# Reshaping a minibinder against a bacterial HTH domain protein

Our target was a bacterial protein containing a helix-turn-helix (HTH) DNA-binding domain. The site was a long, helical surface, mostly hydrophobic and dotted with charged residues. Facing it was a 70-residue minibinder with two helices.

The target sequence: MITLYLVSYGLLKMPSLYLSDFFEKHRSSYYDALSRVRTSNDLIHWIKFFLTAVYETSEKGRLTFDRILALKNKVDKQIVTLNRKAVVGQKLINYLYKKPVVIANDIANYLDITAKSANSLISDFENLGVLREMTGFRRNRVYIFKEYTDLF

The starting binder: MEGLSFTEQPRVQKEANESIMRKVKFIMSLIDEYEQALGDGDFAKARRVLRAILREYRVLLRMLKAAGMI

In silico complex, binder last:
């Protein structure tokens, strides 16, 4: 449940939330543009405001997608350094793009490997800087693909 | 299956945003043309350009809907 929502928020958030974030940050300009339509029929002023909002949110979206592609290139090169583990490492990183917050059982189950092998692979990913342990969990260590989640 | 299309999804979204940005720039250029026509007193041209602005604005709304922005 929580993992599905995090993946959904990561991928679905970008298009619609960037535009609504722009309107929230520019609330006075937004209300002014609406007011001018209502009081003065100034539709061109509204269209100019809306075009600015769309352009800026689309530019932010483009930059974020560029950063995701750059991160993928970086991490793919890091995974190659795992040598004999590179194939399973690539499976793990592909999973982390869908579910960037995981526990060892999630990984063991997904990869169909032992808990020992999953913990070893997590350690390799920690050494690469791909996964890091989140603070605040005392009994089950939770790991995050932080470079990816930070792009959102 | 999972993650195989992951590179393609960001590329498709990037390309959609680039297309949206180009459409926005085009509409902005039409608005400049409209304001110039008004300043010139060429009201027949101003009306033609205004209709083009509104047509392209509706195209932009469809592009935004397809991209999930609205």
């Amino acid at each position: 449940m929580i993992t599905l929502y995090l993946v959904s928020y990561g991928l679905l958030k970008m298009p619609s939330l960037y535009l609504s974030d722009f309107f929230e940050k520019h609330r006075s300009s937004y209300y002014d543009a609406l007011s001018r339509v209502r009081t003065s029929n100034d539709l061109i002023h509204w269209i100019k405001f809306f075009l600015t909002a769309v352009y800026e949110t689309s530019e932010k979206g483009r930059l974020t997608f560029d950063r995701i592609l750059a991160l993928k290139n970086k991490v793919d090169k890091q995974i190659v350094t795992l040598n004999r583990k590179a194939v399973v490492g690539q499976k793990l990183i592909n999973y982390l793009y869908k579910k960037p917050v995981v526990i060892a059982n999630d990984i063991a189950n997904y990869l169909d490997i032992t808990a020992k092998s999953a913990n070893s692979l997590i350690s390799d990913f920690e050494n690469l800087g791909v996964l890091r342990e989140m603070t605040g969990f005392r009994r089950n260590r939770v790991y995050i693909f932080k470079e990816y989640t930070d792009l959102f | 299956m999972e993650g195989l299309s992951f590179t393609e999804q960001p590329r498709v979204q990037k390309e959609a945003n680039e297309s949206i940005m180009r459409k926005v720039k085009f509409i902005m250029s039409l608005i400049d043309e409209y304001e110039q026509a008004l300043g010139d007193g060429d009201f027949a041209k101003a009306r033609r350009v205004l209709r083009a602005i509104l047509r392209e604005y509706r195209v932009l709304l469809r592009m935004l809907k397809a991209a999930g922005m609205i």

Every structure and outcome here was computed, and none was confirmed by experiment. In each round, the binder's best design so far received one or two mutations and served as the comparison.

## Round 1: M28P/M69F

With M28P/M69F introduced, predicted affinity fell sharply, and we stayed with the starting design. M28, in helix 1, had rested against target L51, while M69, in the tail, had met target P15 and T57. The variant could not be placed reliably, so its contacts were unknown. A mid-helix proline breaks backbone hydrogen bonding and was the natural suspect, though the two mutations were not separated.

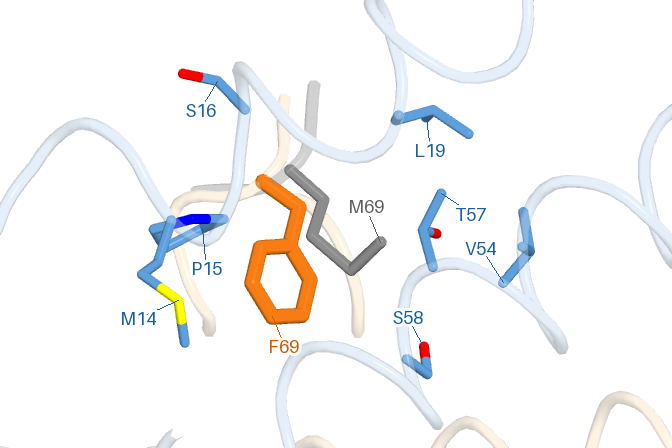
M69F, laid onto the earlier pose near target P15, T57 and S58, with the old side chain gray, the new one orange and target residues blue. The close-ups each come from a single predicted structure, whose polar contacts are dashed; some don't hold up in repeat predictions, and the text doesn't count them.

## Round 2: Y34H

Carrying Y34H, the binder formed a predicted interaction matching that of the best design so far, which stayed in place. Late in helix 1, tyrosine had leaned on target I44, and the smaller histidine only grazed it. That contact apparently contributed little.

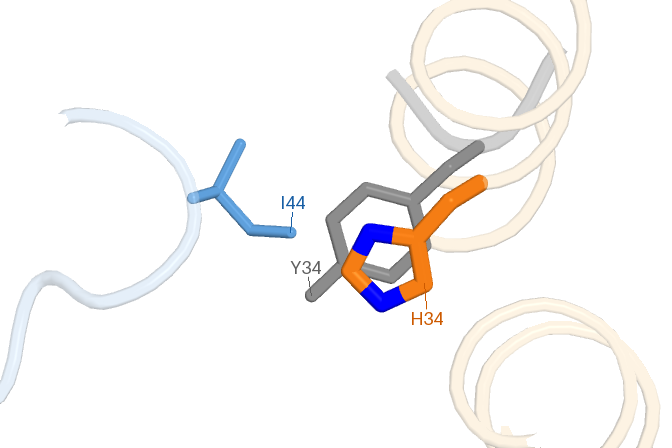
Y34H beside target I44.

## Round 3: I27K

Modeling suggested that, upon I27K, the binder lost affinity, and the mutation was dropped. Both side chains reached target L51 from helix 1, but lysine brought a charge to a hydrophobic patch, probably paying a price for shedding water. Elsewhere, binder I53 picked up target I47, and the tail shifted from target P15 toward S58 and L19.

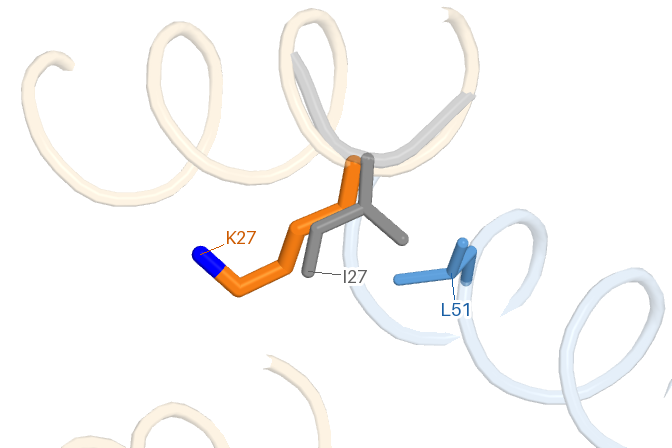
I27K beside target L51.

## Round 4: E2Q

With E2Q, predicted affinity held steady, and the starting design remained. Neither side chain in this N-terminal loop made lasting contact with the target, so the lost charge presumably had no partner to miss.

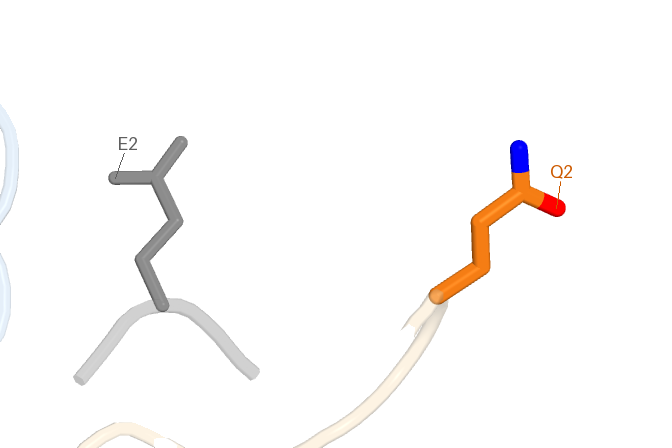
E2Q, with the old binder laid onto the new pose and no target residue near enough to draw.

## Round 5: P10V

Carrying P10V, the binder had a stronger predicted interaction, and this became the best design so far. Early in helix 1, valine met the same target residues as proline: F65, I68 and L69. Binder K14 also gained contact with target F65, and binder L50 with target I44. Valine restored a backbone NH while staying hydrophobic, which may have let the helix settle better against this nonpolar cluster.

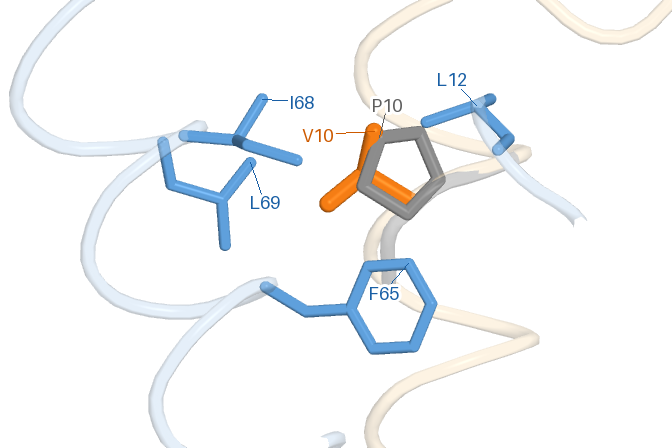
P10V among target L12, F65, I68 and L69.

## Round 6: L61E

Upon L61E, the modeled binder retained its affinity, and we kept the P10V design. Leucine in helix 2 had touched target F50, whereas glutamate found no regular partner. Binder L50 and I53 also let go of target I44. Perhaps the charge was tolerated because it could remain in water.

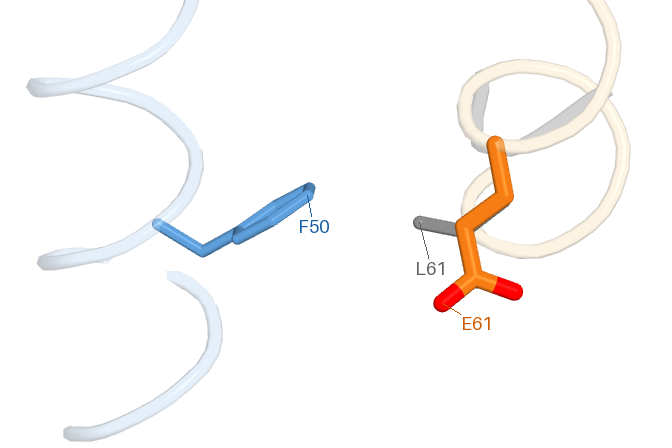
L61E near target F50.

## Round 7: A67V

Introducing A67V left predicted affinity where it was, so it was not adopted. Neither residue, at the end of helix 2, engaged the target consistently. Nearby, binder M69 gained a backbone hydrogen bond to target L19, while binder L50 and I53 lost target I44. The rearrangement brought no net benefit.

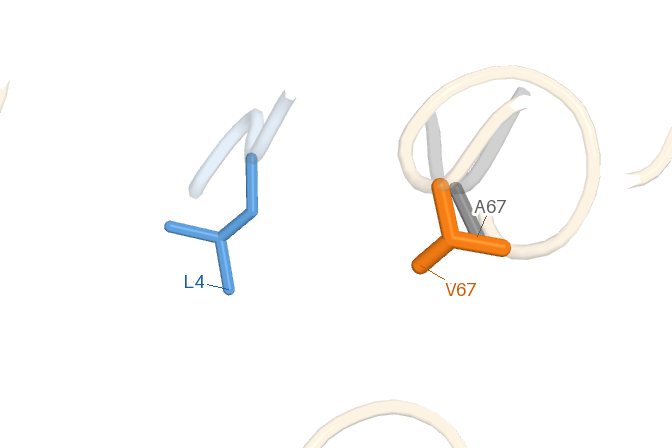
A67V near target L4.

## Round 8: K25E

The K25E binder was predicted to match the best design so far, and was set aside. Lysine in helix 1 had lain against target Y55, and glutamate kept that contact while adding a hydrogen bond to it. Even reversing the charge hardly mattered, perhaps because an exposed hydrogen bond merely replaces one with water.

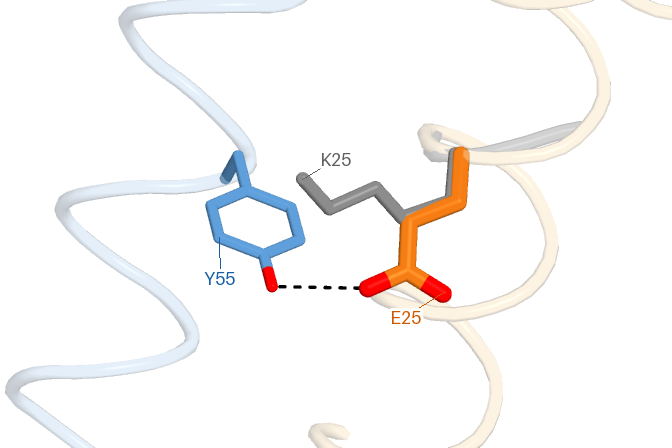
K25E beside target Y55.

## Round 9: I53V

Modeling suggested that affinity survived I53V unchanged, and we did not keep it. Isoleucine in helix 2 had pressed against target I44, while the shorter valine only brushed I44 and I47. Close packing here seemed dispensable.

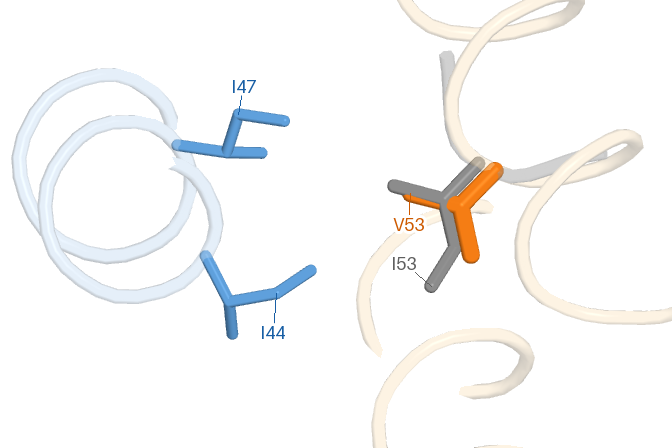
I53V near target I44 and I47.

## Round 10: K25M

With K25M, predicted affinity again held level, and lysine stayed. Methionine lay against target Y55 just as lysine had. Positive, negative and neutral residues had now performed alike here, suggesting that charge was unimportant.

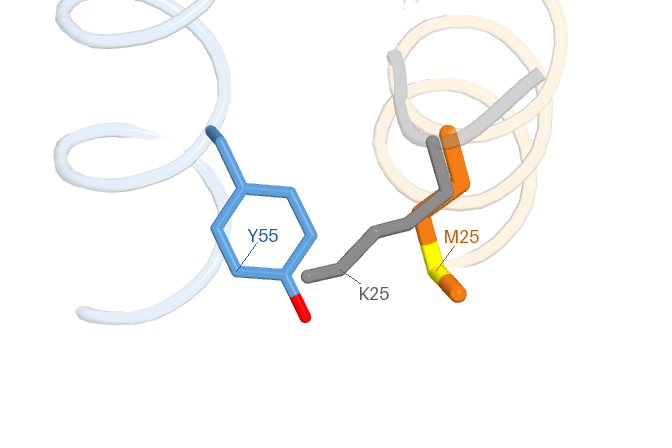
K25M beside target Y55.

## Round 11: F6M/K25F

Carrying F6M/K25F, the binder formed a far weaker predicted interaction, and both mutations were discarded. Early in helix 1, F6 had nestled among target L12, I68, K72, Y97 and Y148. Methionine lost L12 and Y148, and neighboring binder V10 lost target I68. Meanwhile, F25 kept the contact with target Y55.

Given the earlier tolerance at position 25, the likelier cause was removing a rigid ring from a partly aromatic pocket. Neither mutation was tested alone, however.

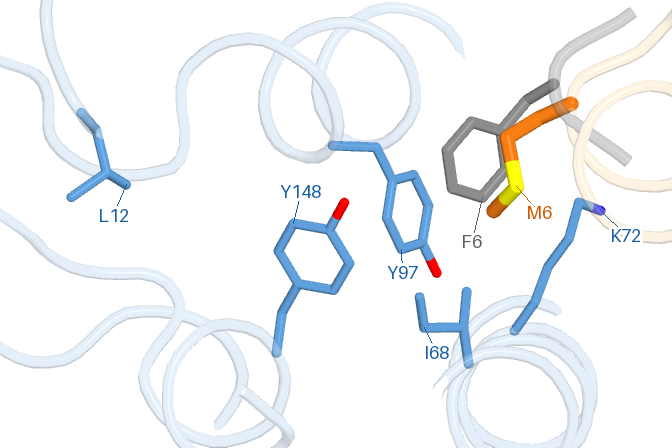
F6M among target L12, I68, K72, Y97 and Y148.

## Round 12: I27L/L61M

Upon I27L/L61M, the binder retained its modeled affinity, and the pair was not carried forward. L27 still met target L51, and M61 still met target F50. Unlike the earlier lysine, leucine preserved hydrophobicity at position 27, suggesting that this mattered more than exact shape.

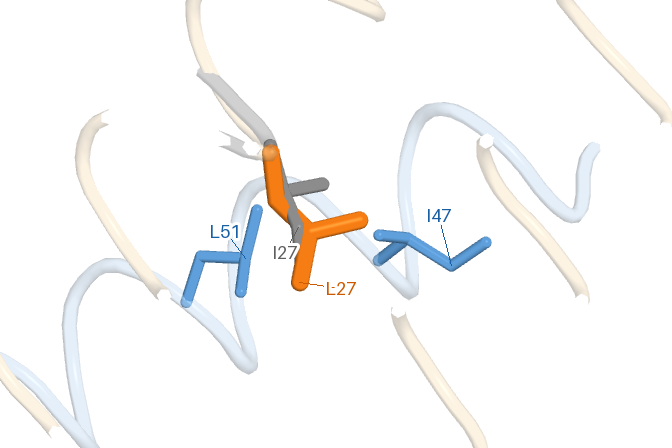
I27L beside target I47 and L51.

## Round 13: V10I

With V10I, predicted affinity stayed the same, so valine remained. Isoleucine touched the same target trio of F65, I68 and L69. The cluster evidently accepted either branched hydrophobic residue, with no reward for the extra carbon.

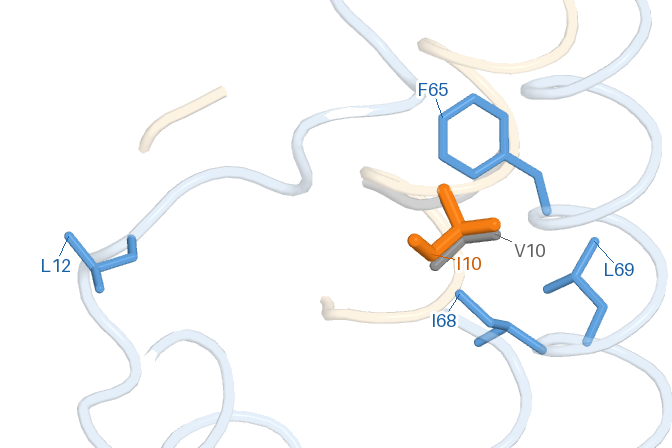
V10I among target L12, F65, I68 and L69.

## Round 14: E35D/L64F

The E35D/L64F binder was predicted to equal the best design so far, which we kept. In helix 1, the shorter aspartate preserved the salt bridge to target K48. In helix 2, phenylalanine held on to target V54 but traded F50 for L19. Each position kept its general chemistry, which may explain the tolerance.

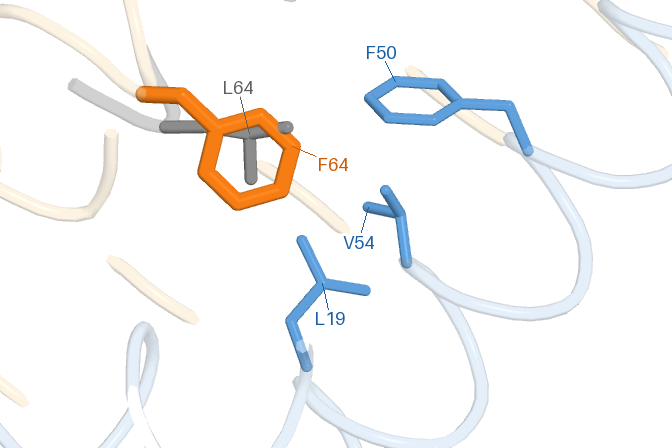
L64F among target L19, F50 and V54.

## Round 15: M21G/V49T

Modeling suggested that M21G/V49T preserved affinity, and neither was adopted. In helix 1, M21 had spanned target Y55, S58 and E59, whereas glycine only skimmed the first two. Position 49, in helix 2, had no persistent target partner either way. Binder N17 and I20 gained target G61 and S58, respectively, possibly offsetting the missing side chain.

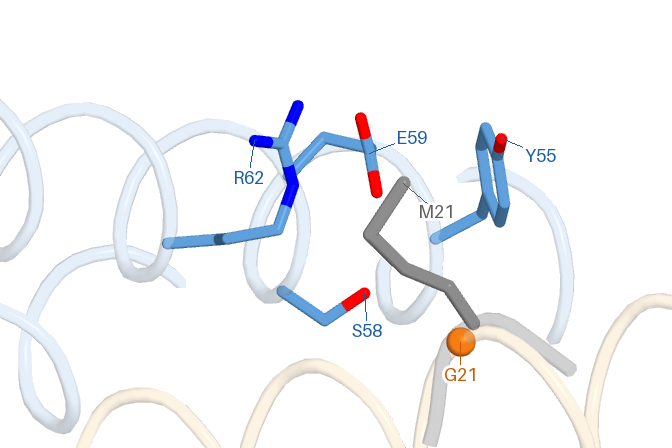
M21G near target Y55, S58, E59 and R62.

## Round 16: L54R/L61F

With L54R/L61F, predicted affinity did not move, and the P10V design stood. In helix 2, L54 had grazed target L43 and I47, and L61 had met target F50. Neither replacement held a contact, and binder Y57 lost its hydrogen bond to target W46. Binder M1 and Q9 did reach target V7, but the contacts did not clearly explain the even result.

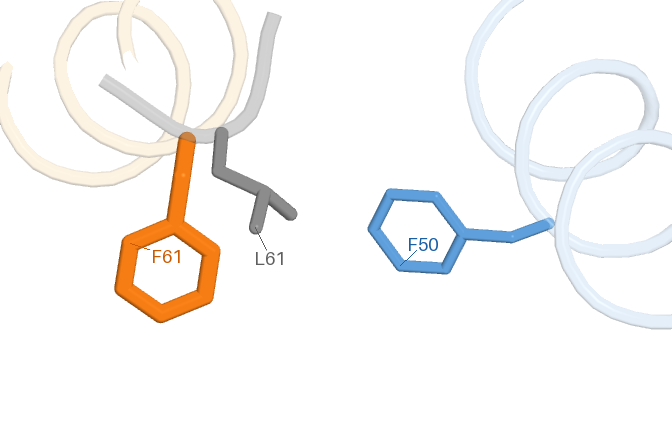
L61F near target F50.

## Round 17: E18F/L50H

Carrying E18F/L50H, the binder matched the best design so far in predicted strength, and the pair was left behind. F18, in helix 1, lay against target R62 as glutamate had, and H50, in helix 2, kept target I44. The glutamate had shown no salt bridge, so there may have been little to lose with its charge.

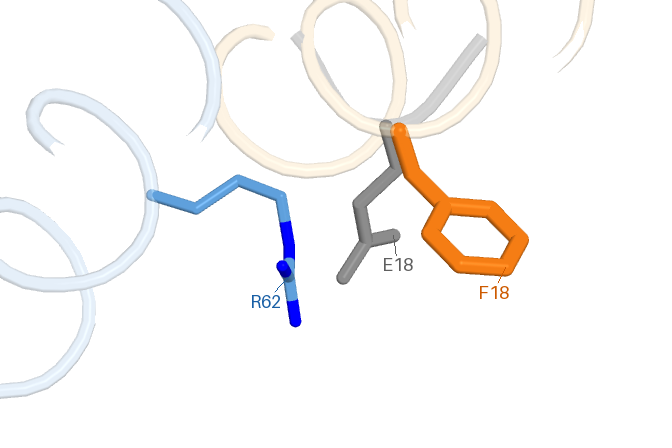
E18F beside target R62.

## Round 18: G68L/M69Q

Upon G68L/M69Q, modeled affinity was retained, and we kept neither mutation. In the best design so far, the tail met target S16 through M69, with G68 just brushing it. Leucine took over that contact as glutamine disengaged, plausibly an even exchange.

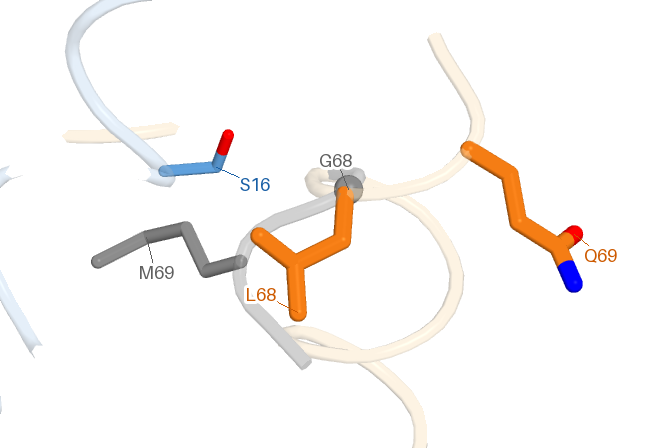
G68L and M69Q near target S16, with the old binder laid onto the new pose.

## Round 19: Q13R/M69F

With Q13R/M69F introduced, predicted affinity rose, and both were carried forward. In helix 1, Q13 had touched target F65. The longer arginine kept that contact, lay against target L11 and donated a hydrogen bond to its backbone. In the tail, phenylalanine exchanged target S16 for P15, T57 and S58, a broader seat for a flat ring.

Either mutation, or both, could have produced the gain. The presence of F69 here also strengthened the suspicion that proline caused the loss in round 1.

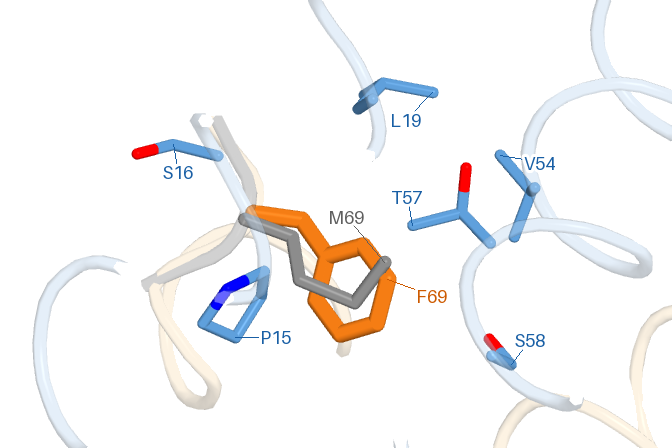
M69F among target P15, S16, L19, V54, T57 and S58.

## The resulting design

The best design overall carried P10V/Q13R/M69F. Its modeled interface was confident, and it was predicted to bind far better than the start.

Its sequence: MEGLSFTEQVRVRKEANESIMRKVKFIMSLIDEYEQALGDGDFAKARRVLRAILREYRVLLRMLKAAGFI

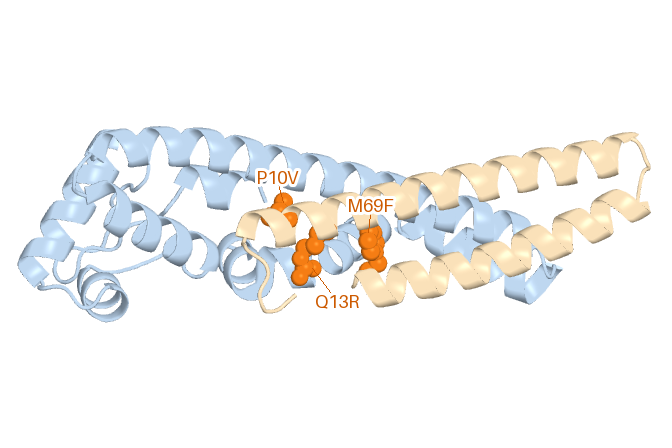
The whole complex, with the target pale blue, the binder pale orange and side chains that differ from the start as orange spheres.

## What this target wants

The predictions favored a long hydrophobic stripe on an unbroken first helix. That meant valine or isoleucine at binder position 10 against target F65, I68 and L69, and isoleucine or leucine at 27 against target L51. It probably also meant an aromatic ring at 6, beside target Y97 and Y148. Arginine at 13 and phenylalanine at 69 were favored as a pair, reaching target L11 and the patch around P15 and T57.

Binder V24, M28, Y57 and L64 supplied further packing, while binder K14 and E35 formed salt bridges with target D66 and K48, though their individual worth was not established. Binder positions 25, 34, 53 and 61 tolerated substitution without predicted gain.

The predictions argued against lysine at 27 and preferred a branched side chain to proline at 10. On the less direct evidence of paired mutations, they also warned against proline at 28 and against giving up the ring at 6.